The target is the CRISPR-associated endoribonuclease Cas2 from Thomasclavelia: MKIKNYNYVIVCYDIGEKRVNKIFKICKKYLPHYQYSIFKGPITPSKLILLKKELQKAINKKEDCVSIIKLQSEDSFDEEVLGSQKEENKDSLII

The starting design is an 86-residue minibinder: PSPAERLVERLKKKIFPLRRKMFRILILFVKLEISVAQNPGSGSVPPKKRRIRELDRELGELFAILEPLYAEDRAARAIVRAERAA

Backbone model:
Amino acid sequence: MKIKNYNYVIVCYDIGEKRVNKIFKICKKYLPHYQYSIFKGPITPSKLILLKKELQKAINKKEDCVSIIKLQSEDSFDEEVLGSQKEENKDSLII
Amino acid sequence: PSPAERLVERLKKKIFPLRRKMFRILILFVKLEISVAQNPGSGSVPPKKRRIRELDRELGELFAILEPLYAEDRAARAIVRAERAA
């Protein structure tokens, strides 16, 4: 059993126009909308599981992408991506 | 393929790369905001805040480009549906 407990997440998505309204409504059930295609806020682990399940059913895995950034500490986070696995510039970001 | 079907395909080729560019910028924007919020005393904050403002402007520009393409895509798809229902 994994024991990591993320109490705050940021969800960013890239969804085709045909599906984007549905994804927005799904996310809004669990998290407040921030701006653009960003939702963020506290969420329980059980509700995060439900959110992920709904998103997985609704996205087109070939065309869509959802990034779930889970916060653990000040300068570190885990990221989970749903949908398209090819994100060419993800590791080449310059800050 | 009909002229409307060809238009839908051309729009996909334009829209998809712009979506991917916007998404990459969005992720960087969010990660920089996290970095600033979690380490506000760092000497790297001022350049990160400048970068955040630049990314916000770029996102707005991309939304402005994508909005008319999405409108055109909706119209073209409606024509294809009508052709297929006839």

The site centers on the target's β-strands, where Ile10, Cys12, Ile38, Ile69, Leu71 and Phe77 form a nonpolar surface. Beside it lie the acidic Asp14, Glu17, Glu63 and Asp64, and a loop carrying Tyr34 and Tyr36. The binder's first helix runs across the strands, while its second reaches target Tyr36 and Glu17. All structures and outcomes here come from a prediction model, and no binding was measured.

The first step is R19Q. Arg19, in the binder's first helix, forms salt bridges with target Asp14 and Asp64 and a hydrogen bond to the backbone of Glu63. The variant ranks far worse, and the model cannot place it reliably. Glutamine is shorter and neutral, so the likely loss is a positive charge that reaches into this acidic cluster.

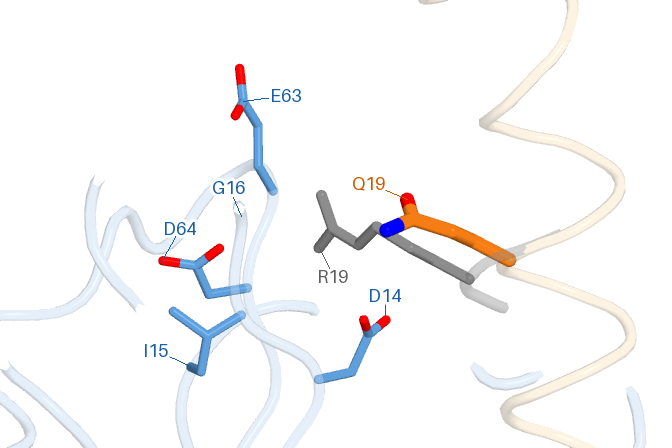
R19Q laid onto the earlier pose by target Asp14, Glu63 and Asp64, with the old side chain gray, the new one orange and target residues blue. In every panel, a dashed line is a polar contact in that particular model; the discussion ignores those that don't recur across predictions.

Step two, D56Q, changes a residue in the binder's second helix that hydrogen bonds to target Tyr36. The ranking holds about level, and the edit is not kept. Gln56 only grazes target Gln35 and Tyr36, but binder Met22 and the backbone of Gly60 now engage the tyrosine, which may compensate.

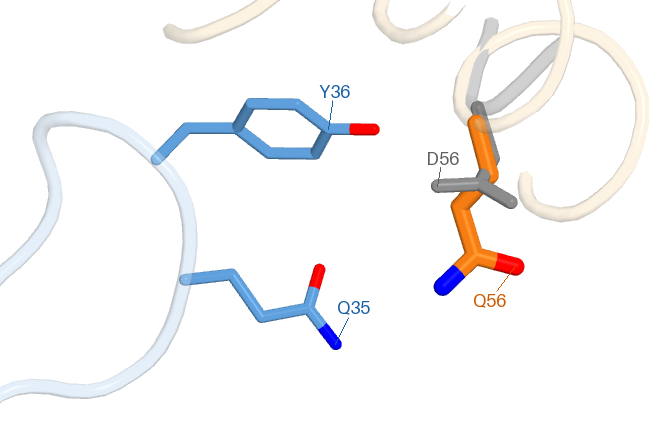
D56Q beside target Gln35 and Tyr36.

Next comes E33M, replacing a glutamate in the binder's first helix that hydrogen bonds to target Tyr34. Predicted binding is stronger, making this the best design so far. Met33 lies against target Tyr34 and Phe77, and binder Ile34 gains contact with target Ile69, although the salt bridge from binder Lys31 to target Glu79 goes. A flexible, nonpolar side chain probably suits these aromatic neighbors better than a charged one.

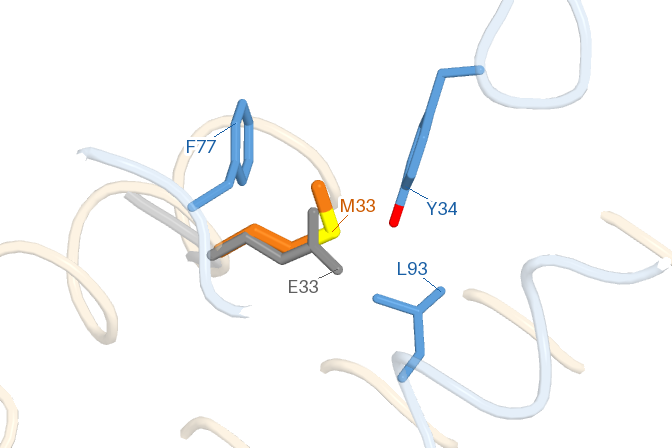
E33M with target Tyr34, Phe77 and Leu93.

Step four is F23Q. The binder's Phe23 sits mid-helix and covers target Cys12, Tyr13, Asp14 and Cys65. This scores far below the best design so far, with no dependable binding mode. The ring seems to be an anchor, burying a stretch of strand that a smaller, polar amide would cover poorly.

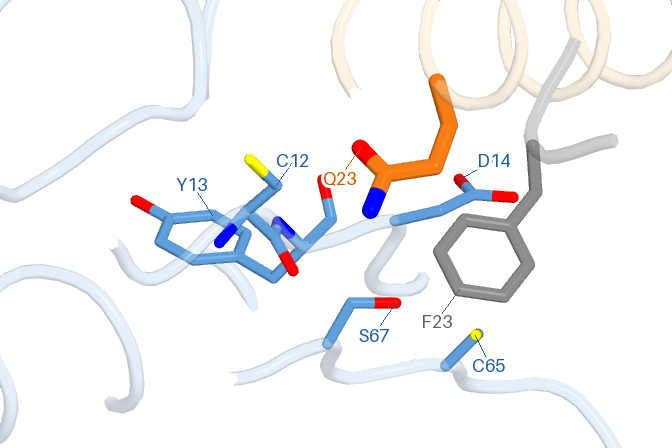
F23Q among target Cys12, Tyr13, Asp14, Cys65 and Ser67.

V30F/G60V enlarges two binder residues. Val30 nestles among target Ile10, Cys12 and Ile38, while Gly60 just brushes target Tyr36. The pair ranks worse and is dropped. Phe30 reaches farther, to target Tyr34 and Phe77, and Val60 makes little contact. The binder also shifts, pulling its Leu26 off target Tyr36 and Ser37 and its Phe29 off Ile38. Extra bulk may be levering the helix aside, though either edit could be responsible.

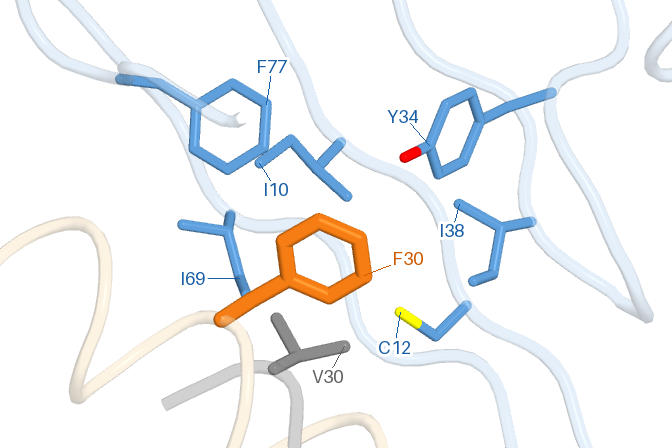
V30F with target Ile10, Cys12, Tyr34, Ile38, Ile69 and Phe77.

In step six, L26M alters the first-helix leucine that rests against target Tyr36, Ser37 and Ile38. The variant scores above the best design so far and takes its place. Met26 keeps Ser37 and Ile38 but lets go of Tyr36, which now hydrogen bonds to the backbone of binder Gly60. Binder Arg19 and Phe63 pick up target Ile15 and Leu93, respectively, while some other contacts fade. An unbranched chain may let the helices settle more comfortably, but the contacts offer no clear explanation.

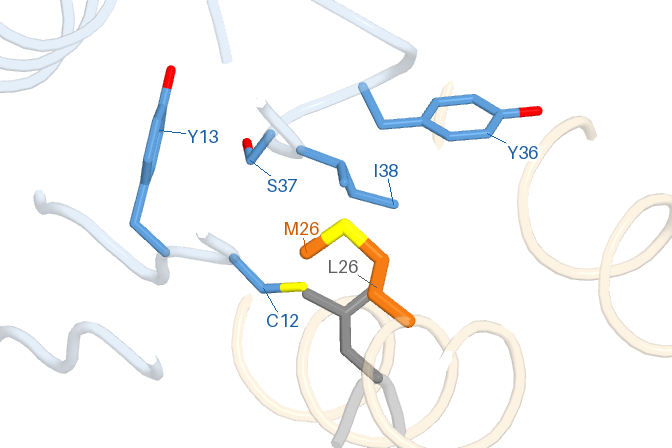
L26M with target Cys12, Tyr13, Tyr36, Ser37 and Ile38.

Step seven makes K49M/L59A in the binder's second helix. Lys49 has no lasting contact with the target, and Leu59 leans on target Tyr36. Predicted binding is much weaker, and the binder's position becomes uncertain. Trimming the leucine could remove support from the tyrosine or from the binder's own core, but K49M cannot be ruled out as a cause.

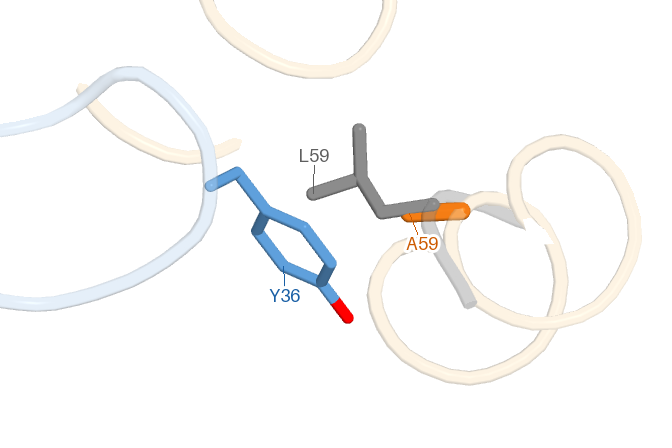
L59A laid onto the earlier pose beside target Tyr36.

K12Y/F29D follows, both in the first helix. Binder Lys12 forms a salt bridge with target Glu63, and Phe29 lightly touches target Tyr34, Gln35 and Ile38. The result ranks far worse, with no trustworthy arrangement of the complex. One edit removes a charge pair and the other puts an acid beside nonpolar surface, so either or both could be costly.

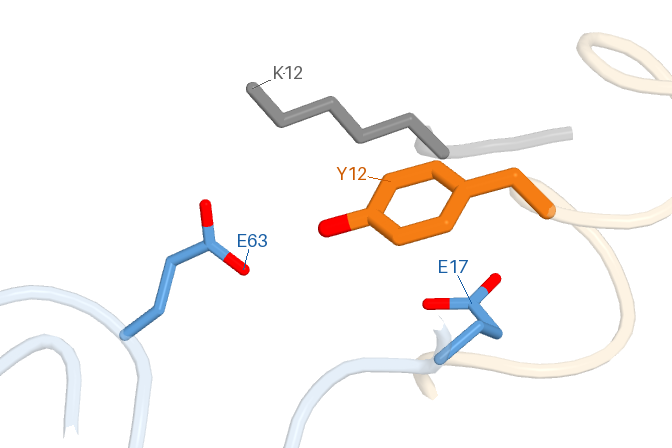
K12Y near target Glu17 and Glu63.

Step nine tries R19Y. In the best design so far, binder Arg19 makes a salt bridge to target Asp14 and hydrogen bonds to the backbones of Ile15 and Glu63. The variant scores far below that design, and the model finds no convincing place for it. Tyrosine is large and can hydrogen bond, yet like glutamine it is uncharged. Together the two results suggest that this spot needs arginine's charge and its fan of hydrogen bond donors.

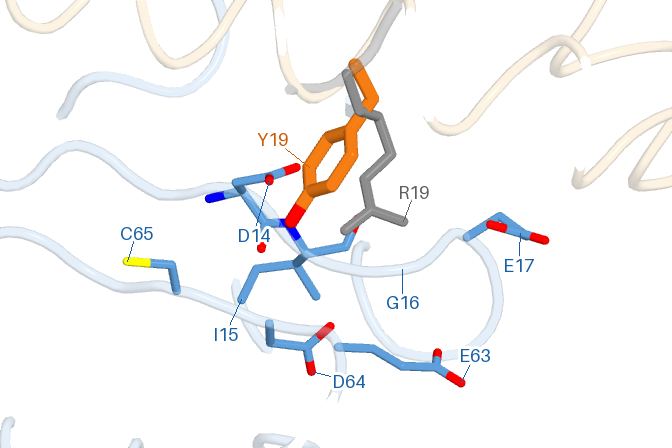
R19Y laid onto the earlier pose near target Asp14, Glu17, Glu63 and Asp64.

Its neighbor changes next, with R20G. At this stage binder Arg20 also forms a salt bridge with target Asp14. Predicted binding is weaker, so the arginine stays. Gly20 hardly meets Asp14, and binder Phe63 and Glu67 lose touch with target Leu93. The lost charge is one plausible cause, and glycine's tendency to loosen a helix is another.

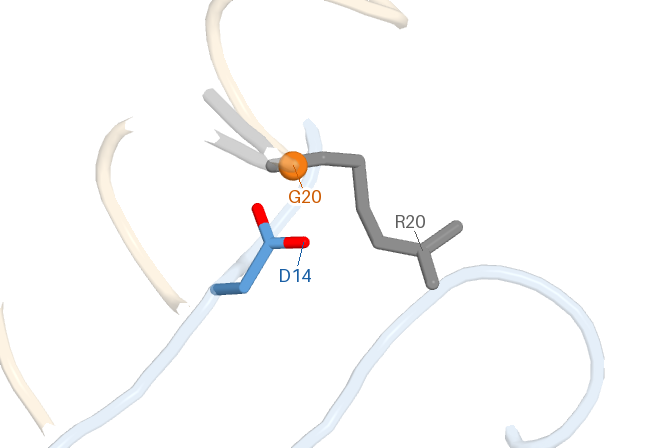
R20G beside target Asp14.

Step eleven is I34M, at a first-helix isoleucine that touches target Ile10 and Leu71. It ranks far worse. Met34 keeps both partners and adds target Ile69 and Phe77, but binder Met33 loses Phe77, and binder Met22 and Ala37 lose contacts too. The longer chain may be displacing its neighbors, although that does not fully explain so large a drop. Touching more of the target is no guarantee of a better fit.

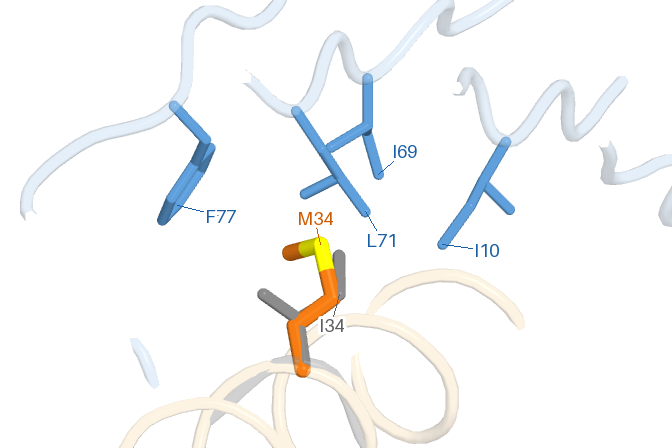
I34M with target Ile10, Ile69, Leu71 and Phe77.

Then comes M22R/S35A, both in the first helix. Binder Met22 lies against target Tyr36 and Ile95, while Ser35 has no regular partner on the target. The pair ranks better and is carried forward. Arg22 forms a salt bridge with target Asp14, and Ala35 stays out of contact. The binder shifts: Arg19 regains target Asp64, Phe29 meets Tyr36 and Val30 meets Cys12, while Lys12 loses Glu63 and Met33 loses Phe77. Added positive charge by the acidic cluster is an appealing explanation, but alanine also favors helices, and neither edit is tested alone.

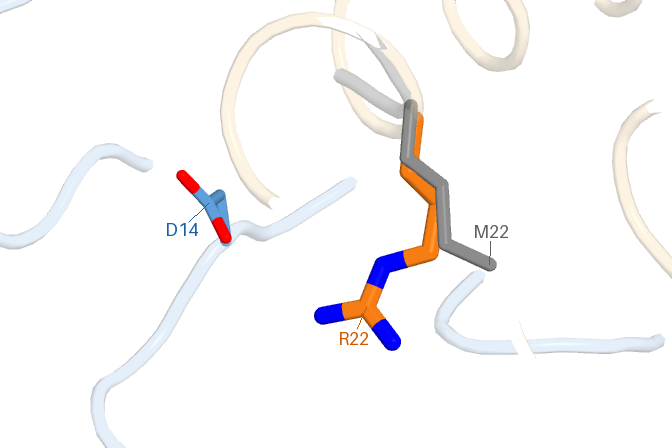
M22R beside target Asp14.

Step thirteen, L59I/Y70N, returns to the binder's second helix, where Leu59 contacts target Tyr36 and Tyr70 contacts target Glu17. The variant scores about even with the best design so far and is set aside. Ile59 still touches Tyr36, and Asn70 stays against Glu17 while adding a hydrogen bond. Each replacement apparently does much the same job as the original.

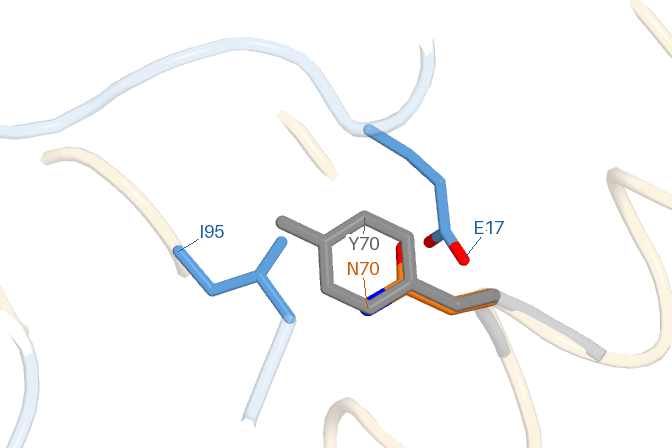
Y70N with target Glu17 and Ile95.

R77E reverses the charge of a second-helix residue that has no consistent target contact. Predicted binding is essentially unchanged, and the edit is not adopted. Binder Glu77 does form a salt bridge with target Lys18, but such a pair at the rim is probably too exposed to water to add much.

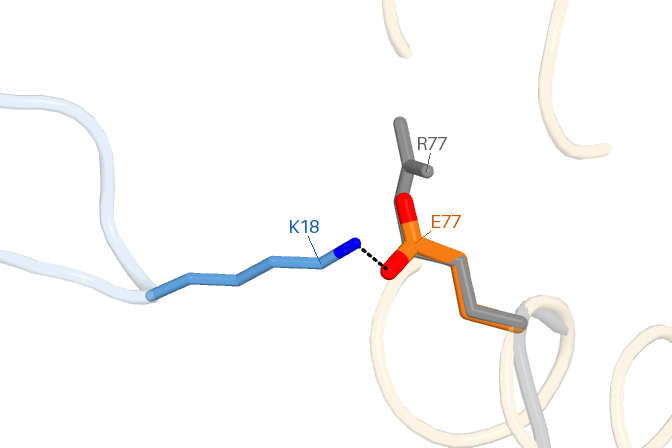
R77E beside target Lys18.

Step fifteen is F29M/K31M. Binder Phe29 now rests on target Tyr36 and Ile38, and Lys31 pairs with target Glu79. The ranking barely moves, so both original residues stay. Met29 holds on to Tyr36, and Met31 finds target Ile69. As the binder shifts, its Met33 trades target Tyr34 for Phe77 and a backbone hydrogen bond with Asp78, while its Val30 loses Cys12 and Ile38. The gains and losses seem to cancel.

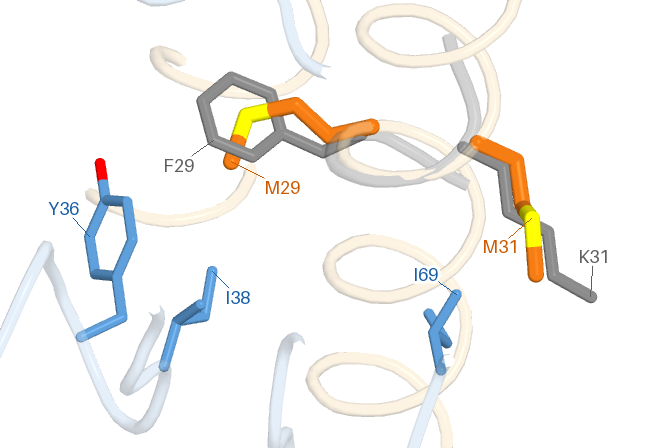
F29M/K31M with target Tyr36, Ile38 and Ile69.

Step sixteen makes Y70N by itself, again replacing the binder ring that lies against target Glu17. It ranks about the same as the best design so far and is not kept. Asn70 again touches and hydrogen bonds to Glu17, perhaps just offsetting the ring's lost surface. This also suggests that L59I had little effect in the earlier pair.

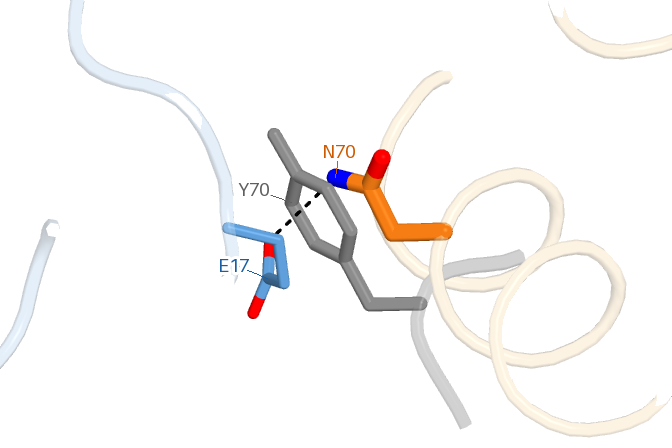
Y70N beside target Glu17.

The best design overall carries M22R/L26M/E33M/S35A. It ranks far better than the start, and the model is confident in its interface: PSPAERLVERLKKKIFPLRRKRFRIMILFVKLMIAVAQNPGSGSVPPKKRRIRELDRELGELFAILEPLYAEDRAARAIVRAERAA

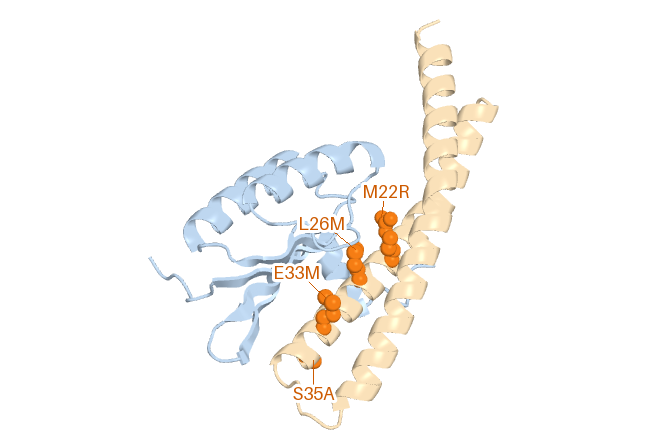
The final complex, with the target pale blue, the binder pale orange and side chains that differ from the start shown as orange spheres.

Against this target, the predictions favor a helix that presents positive charge to the acidic cluster and well-fitted nonpolar side chains to the strands. On the charged side, keep binder Arg19 facing target Asp14 and Asp64. Arg20 is preferred to glycine, and Arg22, introduced together with Ala35, also pairs with Asp14. On the nonpolar side, the model favors binder Phe23 over target Cys12 and Cys65, Met26 by Ser37 and Ile38, Met33 by Tyr34, and the compact, branched Ile34 against Ile10 and Leu71. Binder Val30 and nonpolar residues at 29 and 59 look worth keeping too, though that evidence comes from paired edits.

The predictions disfavor neutral replacements at binder position 19, a polar one at 23 and a longer chain at 34, and more tentatively extra bulk at 30 and 60, an acid at 29 or alanine at 59. Positions 56, 70 and 77 tolerate the changes tried, but new hydrogen bonds and salt bridges at the rim bring no predicted gain.